Target, a DUF1214 domain-containing protein from the Terrabacteria group: MGALLGIYGNSDAEAFYASQQTGPDGQVLDGRRQWVLRFPAGQLPPVSEFWSITMYNLPQRLLVANPINRYSIGDRTQGLKLGADGSLEIYLQHDNPGPAKASNWLPAPAGPFFFVGRLYGPGPSALSGQWQLPALQEHP

Starting binder, a nanobody (VHH): QVQLQESGGGLVQAGGSLRLSCAASGNTRHILDVGWYRQAPGKEREFVAGIILIITSYADSVKGRFTISRDNAKNTVYLQMNSLKPEDTAVYYCAAQDDLTKETYWGQGTQVTVSS

The two are predicted to dock like this:
């Protein structure tokens, strides 16, 4: 639980944060492998303002220089594509995942990484834990 | 708008331990990234350890000996330094970044001196 819950009933903006450093089997997330963050249909981050995913390298925890100058991806990213079923897949990997997937690519380093999810104006389901950031899965 | 106060530095013999504290005050609501840096005489400031949310990271030279942790109730980040070596002698600084404004705040530093 790395997220700070905001103040109910106040006019101040609240933010919800989540992160992952390991895969589902406890393995190191390494950008030389191919990872997907998949939001099933209807399970996009619940926000009133915006959400984003930011890539960081390890051990330095710095933003990662990359060929498309993309450091974050989220609901304000132009050209982001949904699947036909309404799902959203974001590809976290060093190598370009190919032209069909490139719009949804968040470049990773050629080495260990983690990412931080940010929800600004988080909805009640995020605050309650009913909605959770999906675990990264390695994809073929 | 954020003030950082380091404490816990001092003189210690090689092989000993110290715990540094970085207490934050002010508008800390969106401080996610806190790190420890050090600067020895005649050298550039170098990264030691950092924490973003719960994700920790360490410079190779301190892995296995230093541990960074956070106590959110006290708005304090700690650096537990074990198995200290003379090479760890430096002024240690904490730095924190506000995630919304991207402003970075630095403490004044605390001296750590490791004698042989």
């Amino acid at each position: 639980m790395g997220a700070l819950l905001g103040i109910y009933g106040n006019s101040d903006a609240e933010a919800f944060y989540a992160s992952q450093q390991t895969g589902p089997d406890g393995q190191v997330l390494d950008g030389r492998r191919q990872w997907v963050l998949r939001f099933p249909a209807g399970q996009l981050p619940p926000v009133s303002e915006f959400w984003s995913i930011t890539m960081y390298n390890l051990p330095q925890r710095l933003l990662v220089a990359n060929p498309i100058n993309r450091y974050s991806i989220g609901d304000r990213t132009q050209g982001l594509k949904l699947g036909a079923d309404g799902s959203l897949e974001i590809y976290l990997q060093h190598d370009n995942p190919g032209p069909a997937k490139a719009s949804n690519w968040l470049p990773a380093p050629a080495g260990p990484f983690f990412f931080v999810g940010r929800l600004y104006g988080p909805g009640p389901s995020a605050l309650s834990g009913q909605w959770q950031l999906p675990a990264l899965q390695e994809h073929p | 708008q954020v003030q950082l106060q380091e404490s816990g530095g001092g003189l210690v013999q090689a092989g000993g331990s110290l715990r540094l504290s970085c207490a934050a005050s002010g508008n800390t609501r969106h401080i996610l990234d806190v790190g420890w840096y050090r600067q020895a005489p005649g050298k550039e400031r170098e990264f030691v350890a950092g924490i973003i949310l719960i994700i920790t990271s360490y410079a190779d030279s301190v892995k296995g000996r230093f541990t960074i942790s956070r106590d959110n109730a006290k708005n304090t980040v700690y650096l537990q330094m074990n198995s200290l070596k003379p090479e760890d002698t430096a002024v240690y600084y904490c730095a924190a970044q506000d995630d919304l404004t991207k402003e970075t705040y630095w403490g004044q530093g605390t001296q750590v001196t490791v004698s042989s």

The site is built from target strands carrying Y17, S19, Y56, R61, F114, V116, R118 and Y120, bordered by loops that include Y8, D12, E14, Q21 and P59. Nothing here rests on a binding measurement: every structure and effect is a prediction. Nanobody residues are numbered sequentially, not by an antibody scheme. Each mutant is made from the template, the best design so far, and compared with it.

Binder D33, in CDR1, forms a salt bridge with target R61. How does D33I fare?

Result: The calculation disfavors it, and no reliable pose emerges. Isoleucine cannot pair with a positive charge, so the lost salt bridge is the likely cost.

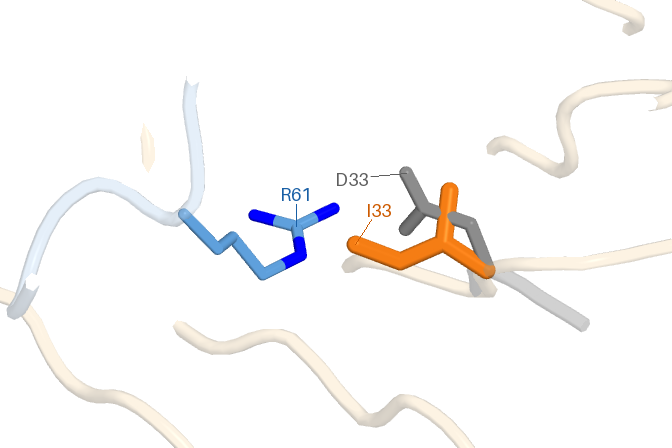
D33I laid onto the template's pose near target R61, with the old side chain gray, the new one orange and target residues blue. Each close-up shows one of several predicted models, with close polar atoms joined by dashes; the text follows the consensus of the predictions, so the two can differ.

Binder R29, in CDR1, only grazes target D12 and E14. What does R29K do?

Result: Predicted stability is essentially unchanged, and R29 stays. The lysine forms salt bridges with both acids and packs on E14, while binder R70 gains a hydrogen bond to the backbone of target L5. Exposed salt bridges may earn little because water competes for the charges.

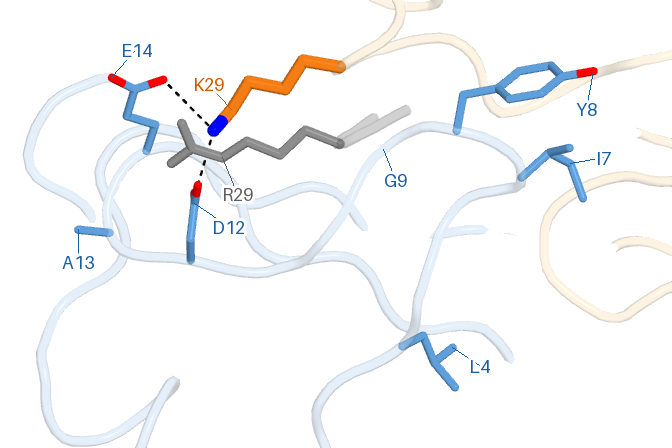
R29K with target residues including D12 and E14.

Binder L53, in CDR2, lies against target Y17 and V116, and L100, in CDR3, just brushes target Y120. What follows from L53Y/L100I?

Result: The calculation has no real preference, so neither edit is kept. The pose is too uncertain to show whether both edits are neutral or one offsets the other.

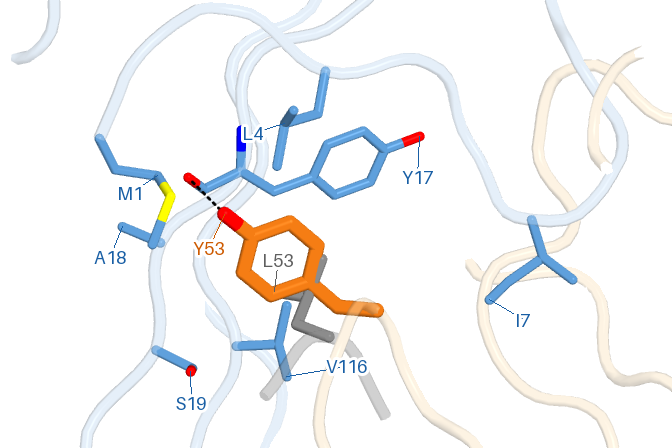
L53Y with target residues including Y17, S19 and V116.

Binder S57, in CDR2, rests on target P59 and hydrogen-bonds to its backbone. What about S57Q?

Result: This edit is predicted to destabilize the complex, and the model offers no dependable pose. Glutamine can also donate a hydrogen bond, but it is probably too long for a backbone partner that serine already reaches.

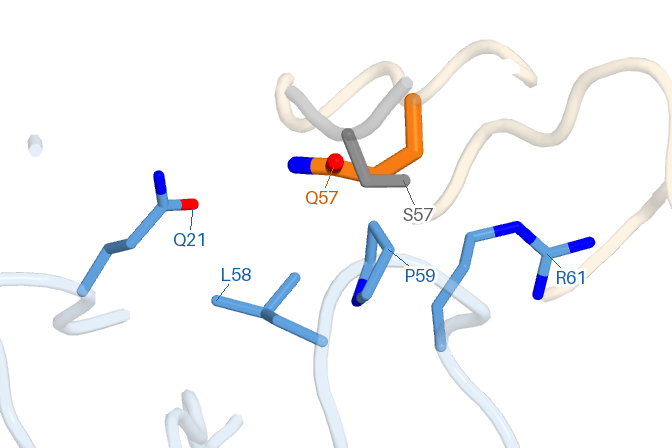
S57Q with target Q21, L58, P59 and R61.

Binder L100 has only its glancing contact with target Y120. How does L100F compare?

Result: It comes out about level, and the template stands. The new ring packs on Y120, and the backbone of binder C22 gains a hydrogen bond to target Y8. Added contact need not mean added stability, perhaps because this spot is peripheral.

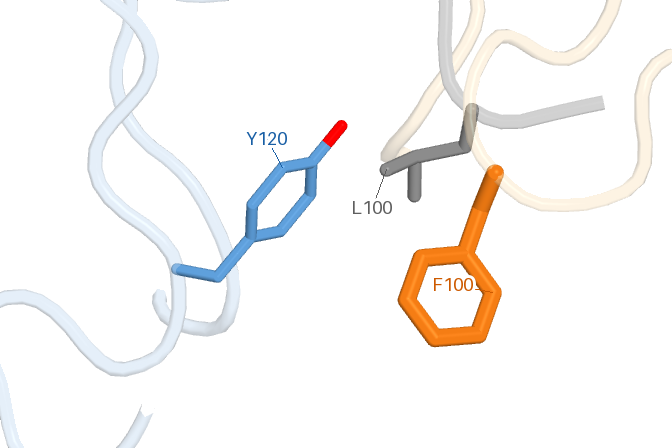
L100F with target Y120.

What happens when D33L places leucine where the binder's aspartate pairs with target R61?

Result: The mutant is disfavored and cannot be placed with confidence. Leucine branches differently from isoleucine yet also loses ground, which suggests that the missing charge matters more than the shape.

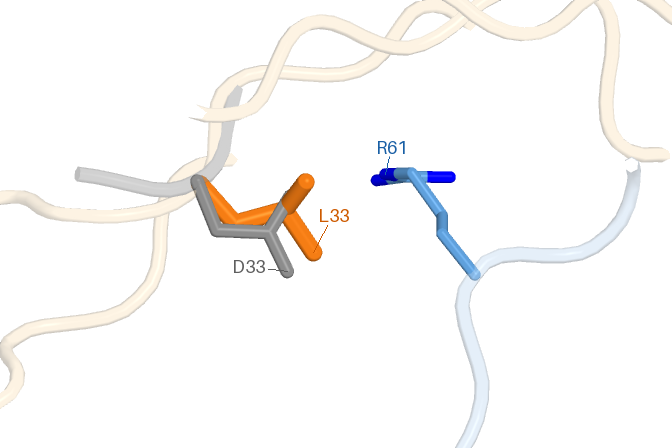
D33L laid onto the template's pose near target R61.

Binder D99, in CDR3, packs against target R118 and forms a salt bridge with it. What is the effect of D99W?

Result: A less stable complex is predicted, with no trustworthy pose. Tryptophan can stack on arginine, but here that apparently does not repay the lost charge pair and the extra bulk.

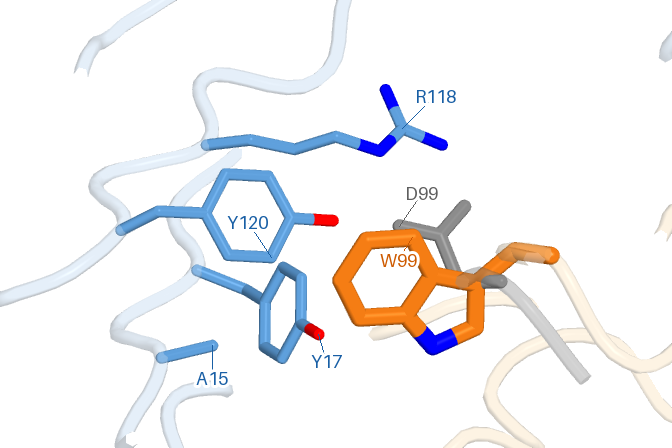
D99W laid onto the template's pose near target A15, Y17, R118 and Y120.

In CDR2, binder I52 sits against target Y56, R61 and F114, and L53 against Y17 and V116. How does I52F/L53Q fare?

Result: The calculation favors the pair, which becomes the template. F52 keeps the same partners, Q53 trades the leucine's packing for a hydrogen bond to target S19, and binder I54 now touches target G2. A ring may fill the aromatic surroundings of position 52 better, but this mutant alone cannot divide the credit.

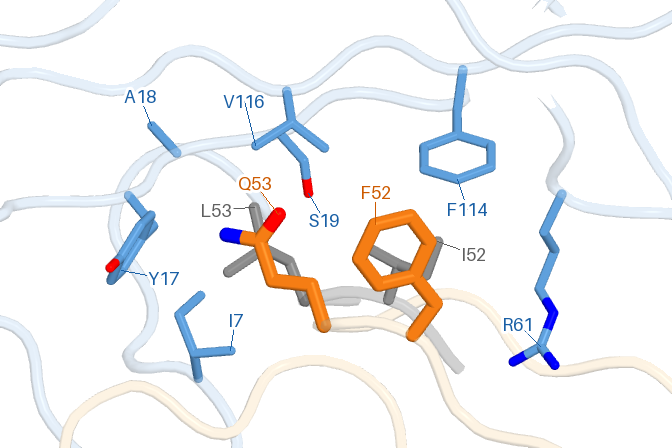
L53Q and I52F with target residues including Y17, S19, R61, F114 and V116.

Binder I31, in CDR1, leans on target Y8, while Q53 hydrogen-bonds to target S19. What comes of I31T/Q53K?

Result: Together they are predicted to destabilize the complex, and the pose is uncertain. Threonine offers Y8 less nonpolar surface, and lysine brings a charge to a largely nonpolar patch. Either or both could be responsible.

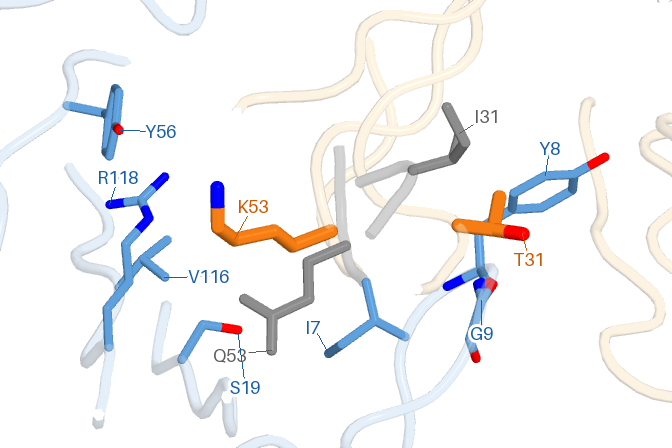
Q53K and I31T laid onto the template's pose near target residues including Y8, S19, V116 and R118.

Binder D33 is the salt-bridge partner of target R61. What does D33W do there?

Result: It is strongly disfavored, with no reliable pose. Like isoleucine and leucine, tryptophan removes the negative charge, and its large ring probably crowds the interface as well.

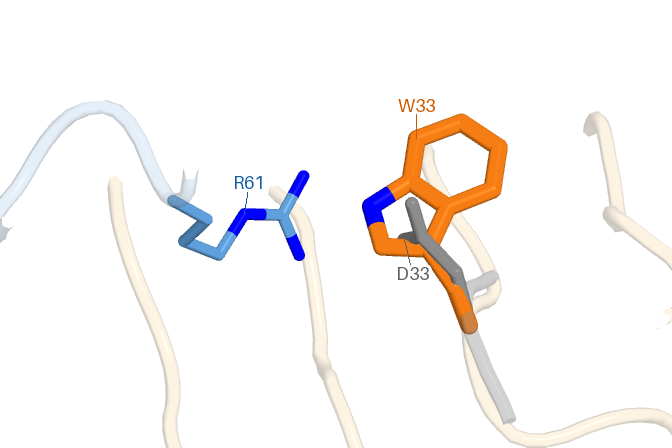
D33W laid onto the template's pose near target R61.

Binder H30, in CDR1, packs on target A15 and Y17 and hydrogen-bonds to Y17. How does H30F compare?

Result: The calculation disfavors this mutant and leaves its placement in doubt. Phenylalanine keeps a flat ring but lacks histidine's nitrogens, so losing the hydrogen bond is a plausible cause.

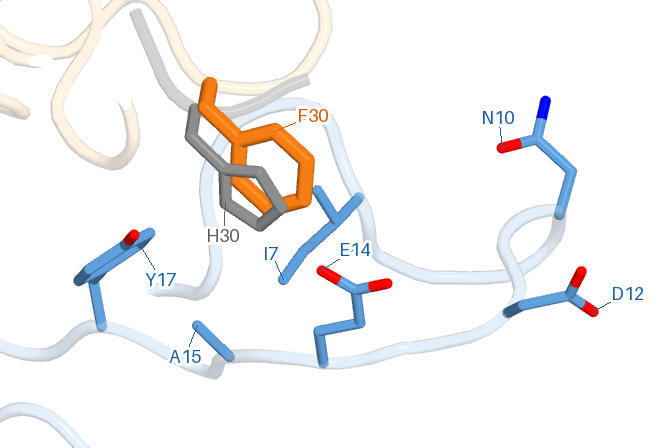
H30F with target residues including E14, A15 and Y17.

And H30E, at the same binder position against target A15 and Y17?

Result: Glutamate is predicted to destabilize the complex greatly, again without a dependable pose. It gives up the ring and would put a negative charge near target D12 and E14. The two substitutions suggest that histidine suits this spot by being both flat and polar, without being acidic.

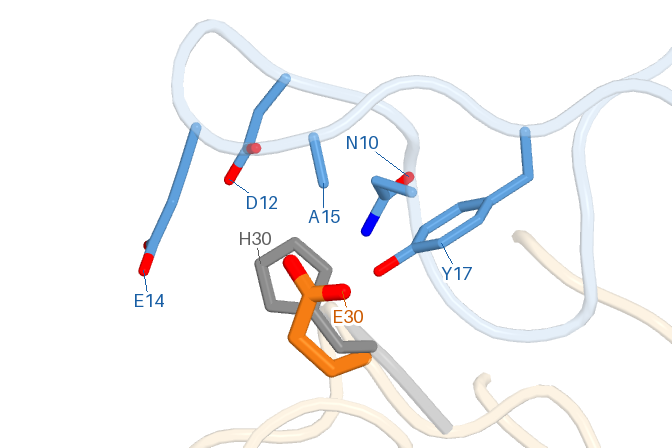
H30E laid onto the template's pose near target N10, D12, E14, A15 and Y17.

Binder Q53 makes its hydrogen bond to target S19. What happens with Q53L, which restores the starting residue while keeping F52?

Result: The calculation favors it by a wide margin, and it is the new template. L53 packs on target Y17 and V116 again. In the binder's framework, Y37 gains a hydrogen bond to target R61 and F47 settles on target P59, while binder I54 leaves target G2.

Covering this nonpolar patch seems to be worth more than the bond to S19. The design now differs from the start only by I52F, so that edit earns the credit for the earlier gain, which L53Q was evidently holding back.

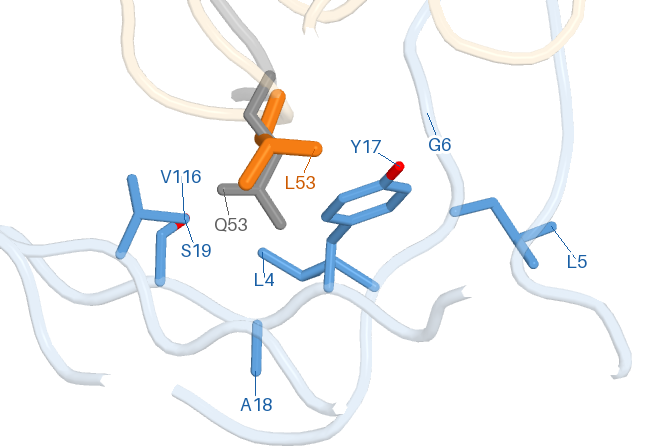
Q53L with target residues including L4, Y17, S19 and V116.

Binder I55, in CDR2, nestles against target S19, Q21 and F114. What is the effect of I55M?

Result: Predicted stability falls sharply. Methionine keeps Q21 and F114, leaves S19 and reaches target L58 and R61, while binder L53 picks up target L4. These contacts do not explain so large a loss, though a long, flexible side chain may fit less snugly than a compact, branched one.

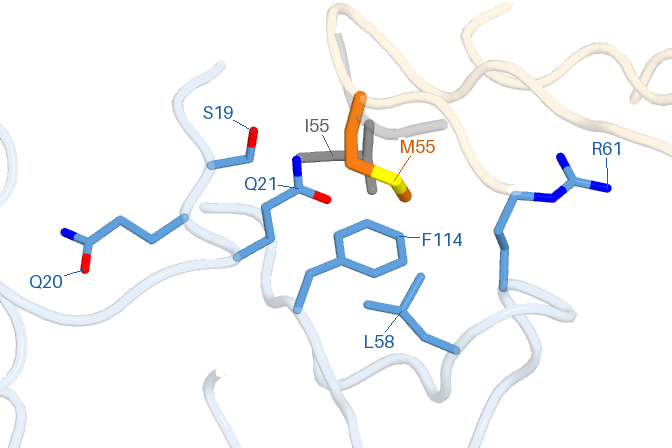
I55M with target S19, Q20, Q21, L58, R61 and F114.

Binder I51, in CDR2, has no consistent contact with the target. What does I51H do?

Result: The mutant is disfavored. The histidine only skims target R61, and binder R29 loses a salt bridge that it makes with target D12 in the current template. The effect is probably indirect: this position usually faces the nanobody's core, where a polar ring could unsettle the binding loops.

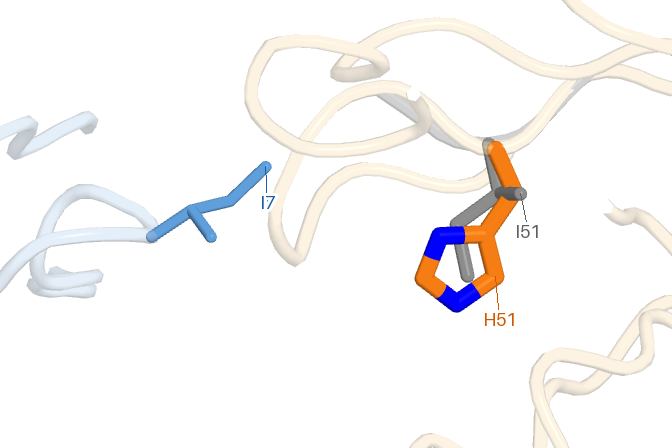
I51H with target I7.

Binder I54, in CDR2, now rests on target L4. How does I54D fare?

Result: It is predicted to stabilize the complex and is carried forward. The aspartate gives up the packing on L4 and hydrogen-bonds to target S19. This likely works because S19 gets a polar partner while binder L53 still covers Y17 and V116, whereas Q53 reached S19 at the expense of that packing.

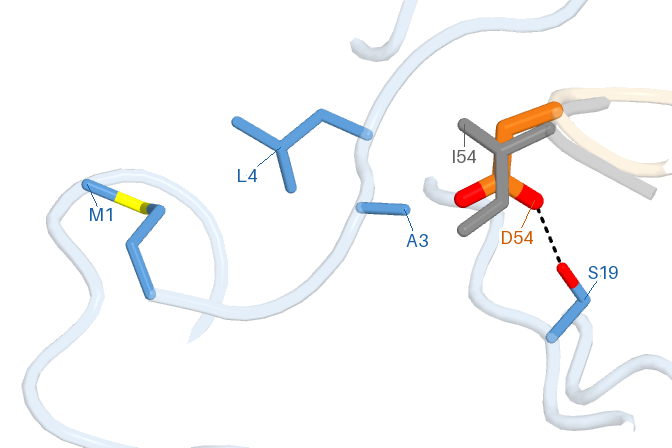
I54D with target M1, A3, L4 and S19.

The best design overall is I52F/I54D, which the calculation strongly favors over the start and models with a confident interface: QVQLQESGGGLVQAGGSLRLSCAASGNTRHILDVGWYRQAPGKEREFVAGIFLDITSYADSVKGRFTISRDNAKNTVYLQMNSLKPEDTAVYYCAAQDDLTKETYWGQGTQVTVSS

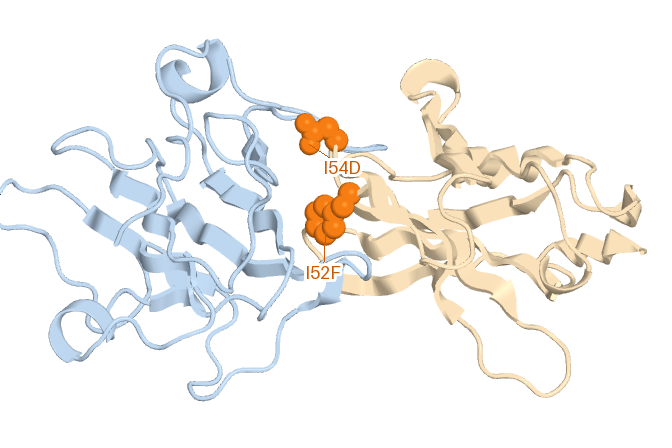
The whole final complex, with the target pale blue, the binder pale orange and the side chains that differ from the start as orange spheres.

For this target, the predictions favor a hydrophobic center supplied by CDR2. Binder position 52 does best with an aromatic ring, against target Y56, R61, F114 and V116. Position 53 is well served by leucine, on target L5, Y17 and V116, and position 55 by compact isoleucine, on target Q21 and F114.

Around that center, they favor well-matched polar groups. Aspartates at binder positions 33 and 99 pair with target R61 and R118, and an aspartate at 54 hydrogen-bonds to target S19. Histidine at 30 hydrogen-bonds to target E14 and Y17, and a small serine at 57 meets the backbone of target P59. Binder I31 on target Y8, and framework Y37 and F47 by target R61 and P59, extend the modelled interface, though none is tested alone.

The predictions argue against nonpolar replacements for D33 or D99, phenylalanine or especially glutamate at 30, glutamine at 53 or 57, methionine at 55 and histidine at 51. The extra contacts tried at 29 and 100 bring no clear predicted gain, so the fit of the center and the pairing of the target's arginines appear to matter more.